Interviewer: The target is a cyclase family protein from Tomitella: MHHHTPTAAHAARPRRIVDLTHTLDEDFPLWPGDPLFRMRRIREAPEFLVHELCFGEHTGTHVDAPLHCVPGGDAVDRIRVDDLLAPLVLVDIADRTASDPDALATPADLAAWESLHGRIPDGALVALITRPARGRPDGKVNPEAPAQPHDDAEVHALTRSLTPDAAGIAHWPGFSREAAEFLVQRRAVVAIGTDAPSIDCGASTAFPAHHAVLGAGRYAVEMLAALRALPPAGATAVVAPLKHRGGSGGPARVLALLD

The starting nanobody, numbered sequentially, is: EVQLVESGGGVVQPGGSLRLSCVASRIIDPLHWAAWYRQTPGNQRDWLATITYRGRTDYADSVKGRFTVSRDNAKNTVYLQMNSLRPEDTALYYCRDLLYLYWGQGTLVTVSS

A model of the two together, with the target as the first chain:
């Protein structure tokens, strides 16, 4: 007999909220060639501070909509509201970056995750943790480090990841095509995500994870912050992208809700 | 078309210092993300340091503590201060724009006793 959960009166407040969103500023790491983030002060109303913002759709912690890769796919304003609140699943592959900076999560990694934590629920957002825990060279979680929403170390790591080598290649882990296909086809996920610049690895030229997920009408969440503050399962993600008509993606405020 | 010009290379004794400059020309204004690399004969260019527009920096382990990257946005210029130079620092040094991926033509640093 499992015990039951709470009264619903005023139950809009979870016990803990983790902010999975990086602060944007003019130094936030960008894909080469993407529009700069710019913030300009408006002076027409001295009683009120107002800024004009200019930025690319895939700036910061952001959503990729199907339209990003699929001609005629759904734009970001068409993502179903029911899909913006999802069970959050975290798959940690950071231990592989020392031997392969472009490591791929595989269906075997997902099977191993499920053997420990149970079936990935339908409608989940499944995100990768790709970077070692702060302060531990072996990548293990530091139990004394409190959950901190984004800090400068994560932005620093993103900047490092986006710095290409001499051949013009940047490096970070991603999803294999097969893992992305499994999640969409066999687990009915609404999205996949990552704390890295992309759901495809840095060396990718064909972007098979984008095509698998966006081609199936699902979305992606990239450059997530603070994922190590969360358990592998049990949180609920809230994904709130900018809702502009016809957008191929958008910056998003992303939250994790824990009871 | 020359987009980035490195200067300040030369011959220096072990333990010495040099300051390299990278000036961005007309098409790169402002120079945004920039990085320094070096190349020894027969090898790929190795990344050394990166600097963002607002001055956030990162360094390869091989040069951390000895090399400092900085910038002067009024002059559209990025610098590499190299201290405690060693013979193994002998290389052709390149600056690179990371937003549009332009390379400079390089400046030679020779560290010899």
């Amino acid at each position: 007999m499992h015990h039951h959960t709470p009264t619903a009166a005023h139950a809009a407040r979870p016990r803990r909220i983790v902010d999975l969103t990086h602060t944007l500023d003019e130094d936030f790491p960008l894909w080469p060639g993407d529009p700069l983030f710019r913030m300009r002060r408006i002076r027409e109303a001295p009683e009120f501070l107002v800024h004009e913002l200019c930025f690319g759709e895939h700036t910061g912690t952001h959503v990729d909509a199907p339209l990003h890769c699929v001609p005629g796919g759904d734009a970001v304003d068409r993502i179903r509201v029911d899909d913006l609140l999802a069970p959050l699943v975290l798959v940690d592959i950071a231990d592989r970056t020392a031997s392969d900076p472009d490591a791929l999560a595989t269906p075997a990694d997902l099977a191993a995750w499920e053997s420990l934590h149970g079936r990935i629920p339908d409608g989940a957002l499944v995100a990768l943790i790709t970077r070692p825990a702060r302060g531990r060279p072996d990548g293990k979680v530091n139990p004394e480090a409190p959950a901190q929403p984004h800090d400068d170390a994560e932005v620093h790591a993103l900047t490092r990841s986006l710095t290409p080598d001499a051949a013009g290649i940047a490096h970070w882990p991603g999803f294999s095509r097969e893992a992305a296909e499994f999640l969409v086809q066999r687990r009915a996920v609404v999205a996949i995500g990552t704390d890295a610049p992309s759901i495809d690895c840095g060396a990718s030229t064909a972007f098979p994870a984008h095509h698998a997920v966006l081609g199936a009408g699902r979305y992606a969440v990239e450059m997530l912050a603070a994922l190590r503050a969360l358990p592998p399962a049990g949180a609920t993600a809230v994904v709130a992208p900018l809702k502009h008509r016809g957008g191929s993606g958008g910056p998003a405020r992303v939250l994790a809700l824990l009871d | 078309e020359v987009q980035l010009v490195e200067s300040g290379g030369g011959v220096v004794q072990p333990g010495g210092s040099l300051r390299l400059s990278c000036v961005a020309s007309r098409i790169i204004d402002p120079l945004h993300w920039a990085a320094w690399y070096r190349q020894t004969p027969g090898n790929q260019r190795d990344w050394l340091a990166t600097i963002t527009y607002r001055g956030r920096t990162d360094y390869a382990d091989s040069v951390k503590g000895r090399f400092t990257v900085s910038r002067d946005n009024a002059k559209n210029t990025v610098y590499l201060q190299m201290n405690s130079l060693r013979p193994e620092d002998t290389a052709l040094y390149y600056c690179r724009d990371l937003l549009y991926l332009y390379w400079g033509q390089g400046t030679l640093v020779t560290v010899s006793s």

All structures and binding outcomes here are computed predictions, not measurements.

In the first round, does the binder's His32→Tyr/Leu99→Gln confer improved recognition of the target?

Designer: No, predicted recognition is about the same, so the starting design stays. Originally, His32 in CDR1 and Leu99 in CDR3 rest against target Leu36, and Leu99 hydrogen-bonds backbone to backbone with target Gly33. The variant has no reliable placement, so its contacts are unknown.

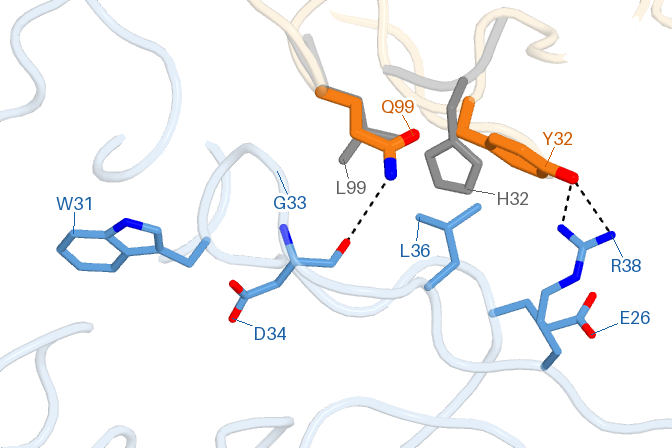
His32→Tyr/Leu99→Gln near target Gly33 and Leu36, with old side chains gray, new ones orange and target residues blue. Throughout, dashed lines are the polar contacts of just the one model drawn; some don't hold up in repeat predictions, and the text doesn't count them.

Interviewer: Does the binder bind better with His32→Tyr/Leu99→Asp?

Designer: No, it is predicted to bind worse, again with an uncertain pose. Aspartate may be a poor neighbour for the target's greasy Leu36.

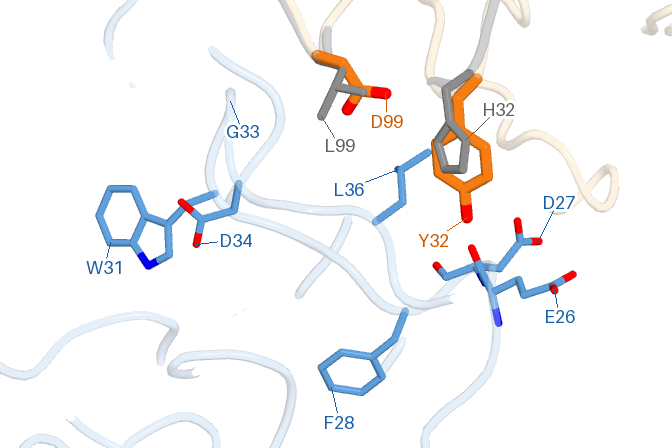
His32→Tyr/Leu99→Asp laid onto the earlier pose, near target Gly33, Asp34 and Leu36.

Interviewer: Would swapping the running best for His32→Tyr/Thr52→Asp improve our hit?

Designer: No, it is a predicted setback. Thr52 in CDR2 hydrogen-bonds to target Asp27, which another aspartate could repel. With paired edits and no dependable pose, that remains a guess.

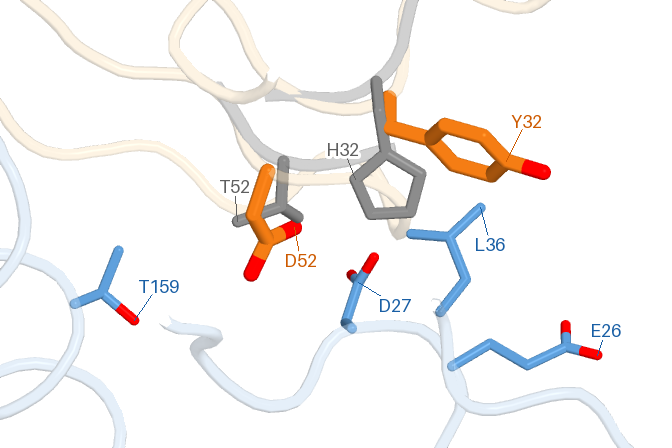
His32→Tyr/Thr52→Asp laid onto the earlier pose, near target Asp27 and Leu36.

Interviewer: Does Asp58→Gln/Tyr59→Lys in CDR2 improve recognition?

Designer: No, predicted recognition worsens. Asp58 hydrogen-bonds to target His156 and forms a salt bridge with target Arg160, which Tyr59's backbone also engages. Trading negative charge for positive near that arginine may hurt, but the variant cannot be placed confidently.

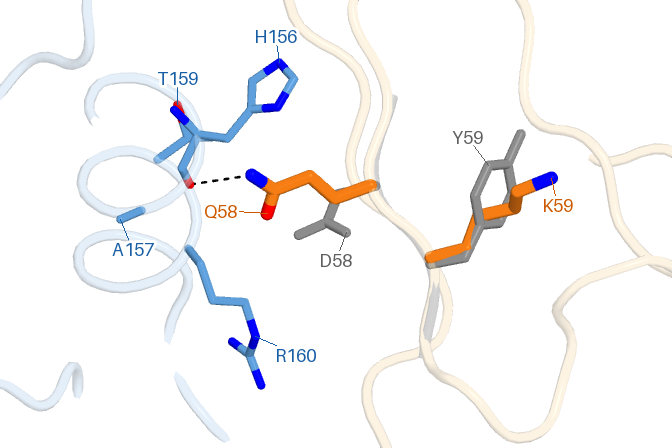
Asp58→Gln/Tyr59→Lys near target His156 and Arg160.

Interviewer: Does the binder bind better with Thr50→Tyr in CDR2?

Designer: Yes, it is predicted to bind better, and this becomes the running best. Threonine only grazes target Thr163. Tyrosine reaches the target's helix, lying against Thr159 and Arg160 and hydrogen-bonding to His156. The ring probably fills unused space, outweighing a lost contact between binder Trp33 and target Pro29.

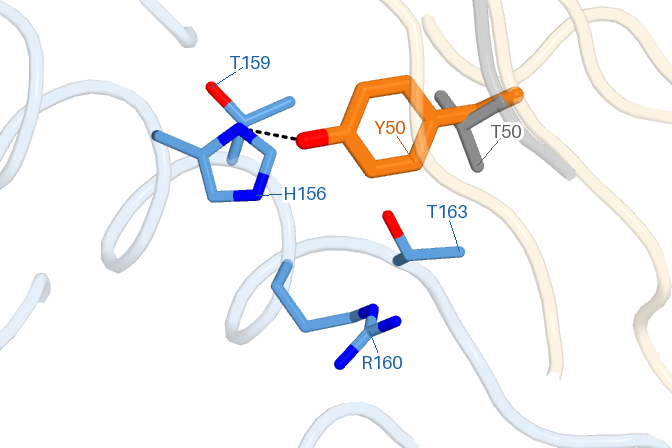
Thr50→Tyr near target His156, Thr159, Arg160 and Thr163.

Interviewer: Would adding Leu98→Phe in CDR3 improve our hit?

Designer: No, it is a large predicted setback. Leucine nestles against target Thr163 and Pro164, whereas the phenylalanine variant finds no convincing pose. The rigid ring may be too bulky there.

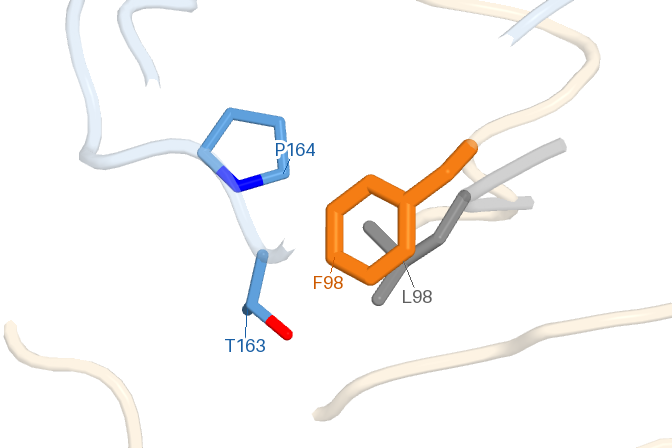
Leu98→Phe near target Thr163 and Pro164.

Interviewer: Does Leu99→Gln, without the His32 edit, improve recognition?

Designer: Yes, predicted recognition improves, and Gln99 joins Tyr50 in the running best. Glutamine keeps leucine's contacts with target Gly33 and Leu36, touches Leu30, and hydrogen-bonds to the backbone of Trp31 and Asp34. Its long, neutral amide seems suited to that loop's exposed backbone. The first round may have differed because it included Tyr32 or lacked Tyr50.

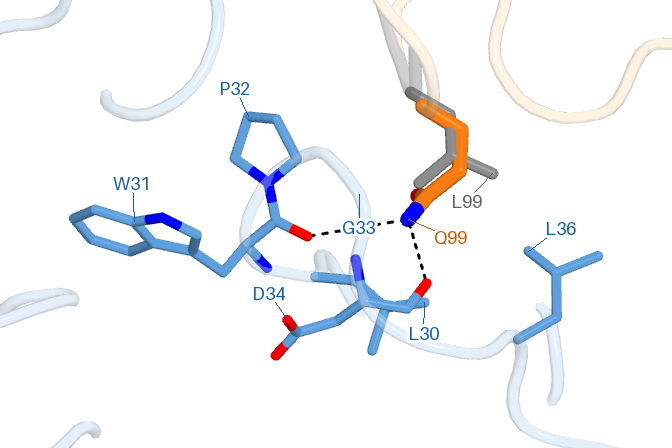
Leu99→Gln near target Leu30, Trp31, Gly33, Asp34 and Leu36.

Interviewer: Does the binder bind better with Arg54→Tyr in CDR2?

Designer: No, it is predicted to bind worse. Tyrosine preserves the contacts with target Asp27 and adds a hydrogen bond to Glu26, but binder Arg56 loses its salt bridge to Asp27. Removing positive charge beside this acidic pair probably costs more than the new bond repays.

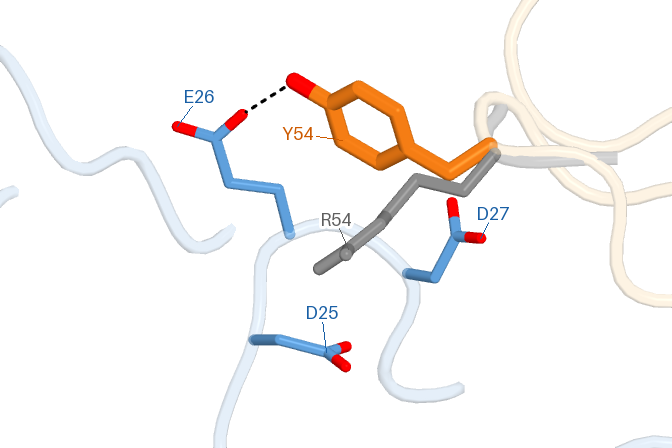
Arg54→Tyr near target Asp25, Glu26 and Asp27.

Interviewer: Would switching to Thr52→Tyr improve our hit?

Designer: No, the predicted setback is large. Threonine hydrogen-bonds to target Asp27 at close range, and tyrosine leaves the pose unresolved. I infer that this spot needs something small.

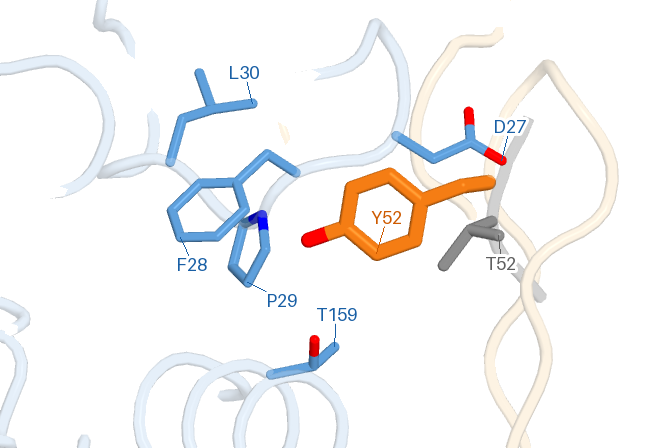
Thr52→Tyr near target Asp27, Pro29 and Thr159.

Interviewer: Does Asp29→Asn in CDR1 improve recognition?

Designer: No, predicted recognition is essentially unaffected, so Asp29 stays. Aspartate touches target Leu36 and forms a salt bridge with Arg38, while asparagine makes no lasting contact. That bridge apparently contributes little.

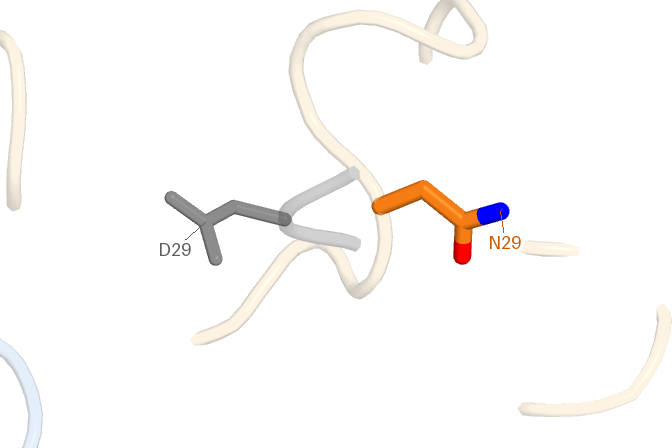
Asp29→Asn, with the old binder laid onto the new pose and no target residue close enough to draw.

Interviewer: Does the binder bind better with Trp33→Arg/Tyr53→Leu?

Designer: Yes, it is predicted to bind far better, and both edits enter the running best. In CDR1, Trp33 lies against target Thr159 and Leu162. Arginine hydrogen-bonds to the backbone of both, and to Thr163. In CDR2, Leu53 keeps tyrosine's backbone bond to target Asp27. Arginine suits the carbonyls typically exposed at a helix end, but this round cannot divide the credit.

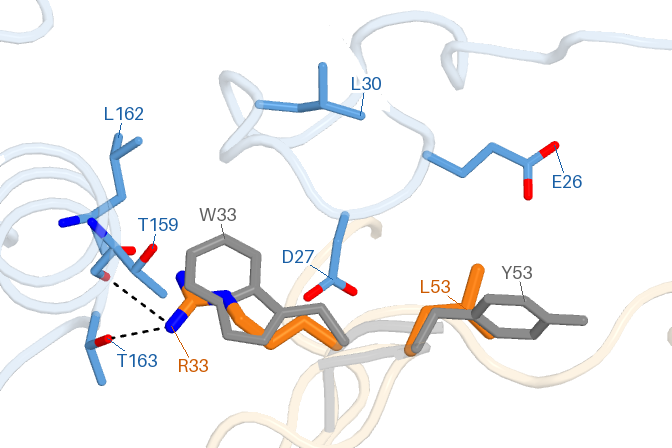
Trp33→Arg/Tyr53→Leu near target Asp27, Thr159, Leu162 and Thr163.

Interviewer: Would moving to Arg54→Lys improve our hit?

Designer: No, it is predicted to be a lateral change, so Arg54 stays. In this design, either residue forms a salt bridge with target Glu26 and holds Asp27 through its backbone. Together with the tyrosine result, that suggests positive charge is what matters.

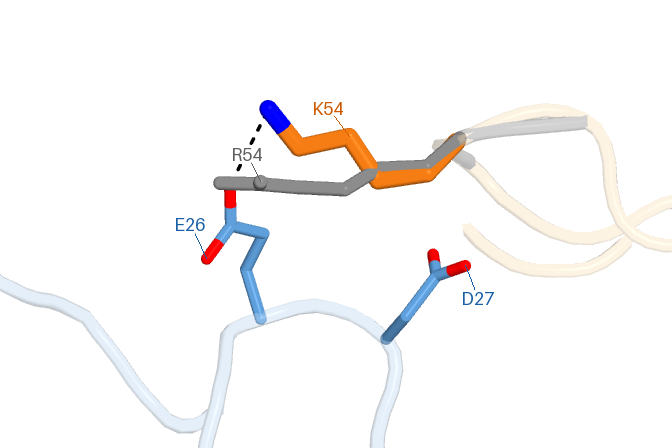
Arg54→Lys, with the old binder laid onto the new pose, near target Glu26 and Asp27.

Interviewer: Does Arg33→Ser improve recognition?

Designer: No, predicted recognition worsens sharply. The hydrogen bonds to target Thr159, Leu162 and Thr163 vanish, and serine holds no stable contact. It is presumably too short to reach them.

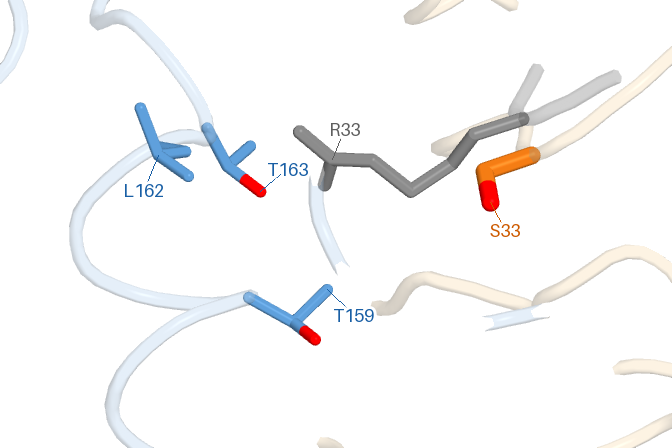
Arg33→Ser near target Thr159, Leu162 and Thr163.

Interviewer: Does the binder bind better with Arg56→Met in CDR2?

Designer: No, it is predicted to bind far worse. Arginine links the target's loop and helix, with a salt bridge and hydrogen bond to Asp27 and a hydrogen bond to Thr159. Methionine instead leans on target His150 and His156, which apparently cannot replace that polar link.

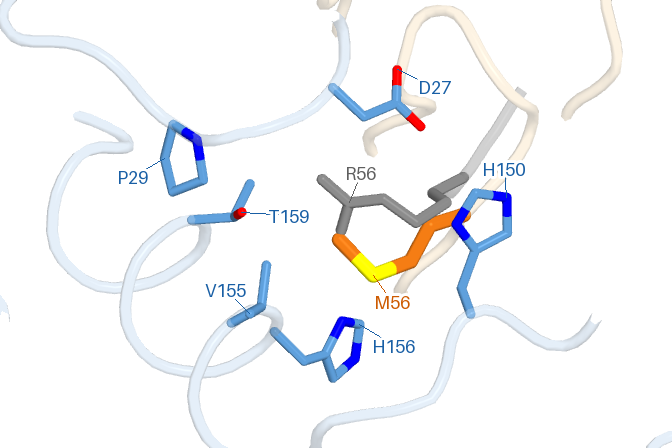
Arg56→Met near target Asp27, His150, His156 and Thr159.

Interviewer: Would taking Arg33→Thr/Arg56→Leu improve our hit?

Designer: No, it is a major predicted setback. Thr33 makes no persistent contact, Leu56 merely rests on target His156, and binder Asp58 loses its hydrogen bond to that histidine. Both arginines' polar networks disappear, consistent with the single edits at these positions.

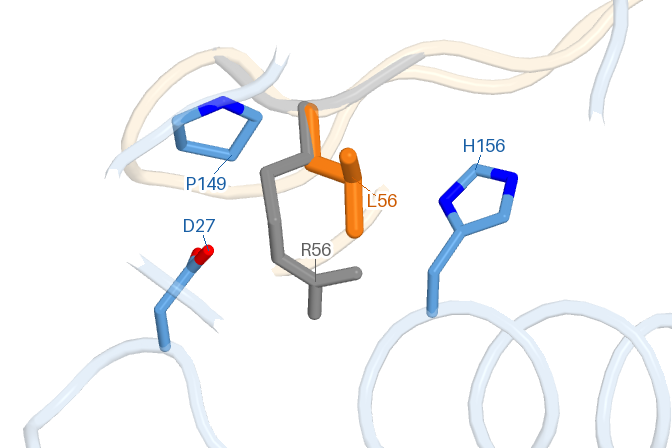
Arg56→Leu, with the old binder laid onto the new pose, near target Asp27, Pro149 and His156.

Interviewer: Does Tyr100→Ile in CDR3 improve recognition?

Designer: No, predicted recognition worsens. Tyrosine lies against target Gly33, while isoleucine keeps no regular contact. A flat ring may cover glycine's exposed backbone better than a branched chain can.

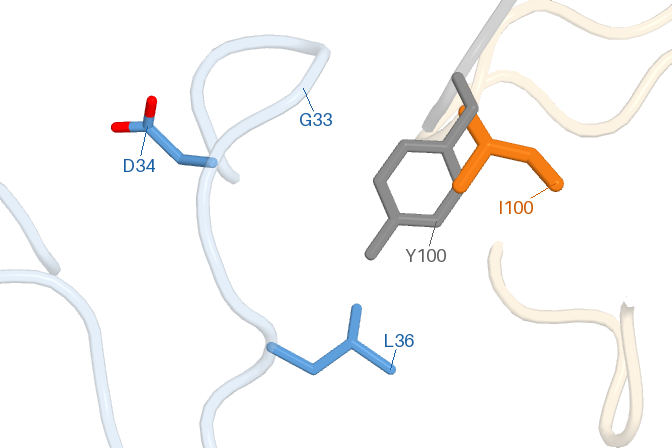
Tyr100→Ile near target Gly33, Asp34 and Leu36.

Interviewer: Does the binder bind better with Arg33→Leu/Asp58→Tyr?

Designer: No, it is predicted to bind worse. Leu33 only brushes target Asp27 and Thr159, giving up arginine's hydrogen bonds. Tyr58 sits against target Asp152 and His156, without aspartate's salt bridge to Arg160 or hydrogen bond to His156. Either loss could be responsible.

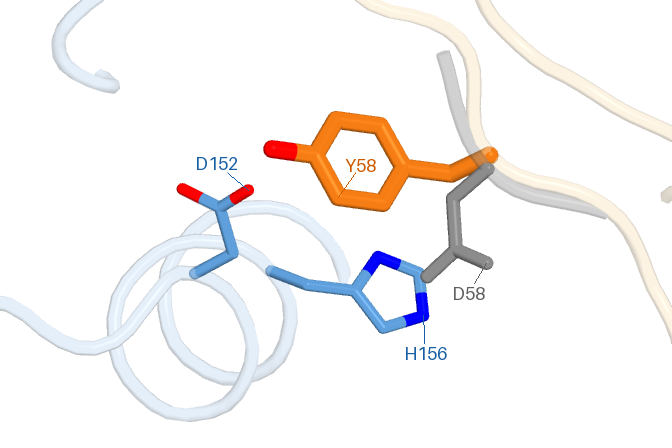
Asp58→Tyr, with the old binder laid onto the new pose, near target Asp152 and His156.

Interviewer: Which design is best overall?

Designer: The one carrying Trp33→Arg/Thr50→Tyr/Tyr53→Leu/Leu99→Gln. It is predicted to bind far better than the start, with a confidently modelled interface: EVQLVESGGGVVQPGGSLRLSCVASRIIDPLHRAAWYRQTPGNQRDWLAYITLRGRTDYADSVKGRFTVSRDNAKNTVYLQMNSLRPEDTALYYCRDLQYLYWGQGTLVTVSS

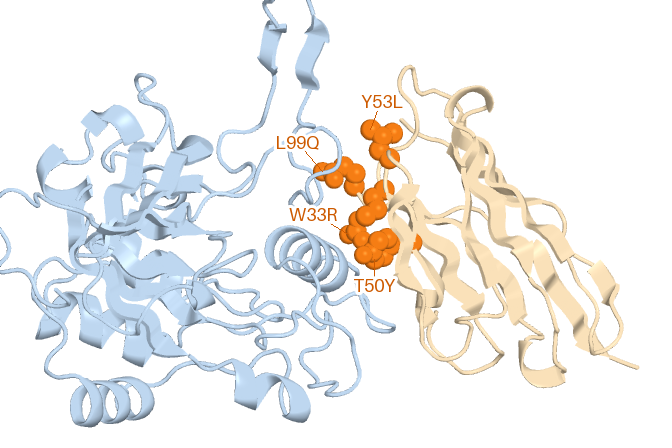
The whole final complex, with the target pale blue, the binder pale orange and side chains that differ from the start as orange spheres.

Interviewer: What does this target want from a binder?

Designer: The predictions favor long hydrogen-bonding side chains that reach its backbone: binder Arg33 at target Thr159 and Leu162, and Gln99 along the loop from Trp31 to Asp34. Near the target's acidic Glu26 and Asp27, they favor arginine at binder position 56, a positive charge at 54 and a small threonine at 52.

Binder Tyr50 against the helix, Tyr100 over Gly33 and a compact Leu98 supply packing. Asp58 complements target Arg160, though the evidence comes only from paired edits. Binder position 29 looks more forgiving.

The predictions argue against rings at 52 or 98, and against short or greasy replacements for Arg33 and Arg56. More tentatively, they discourage aspartate at 52 or 99.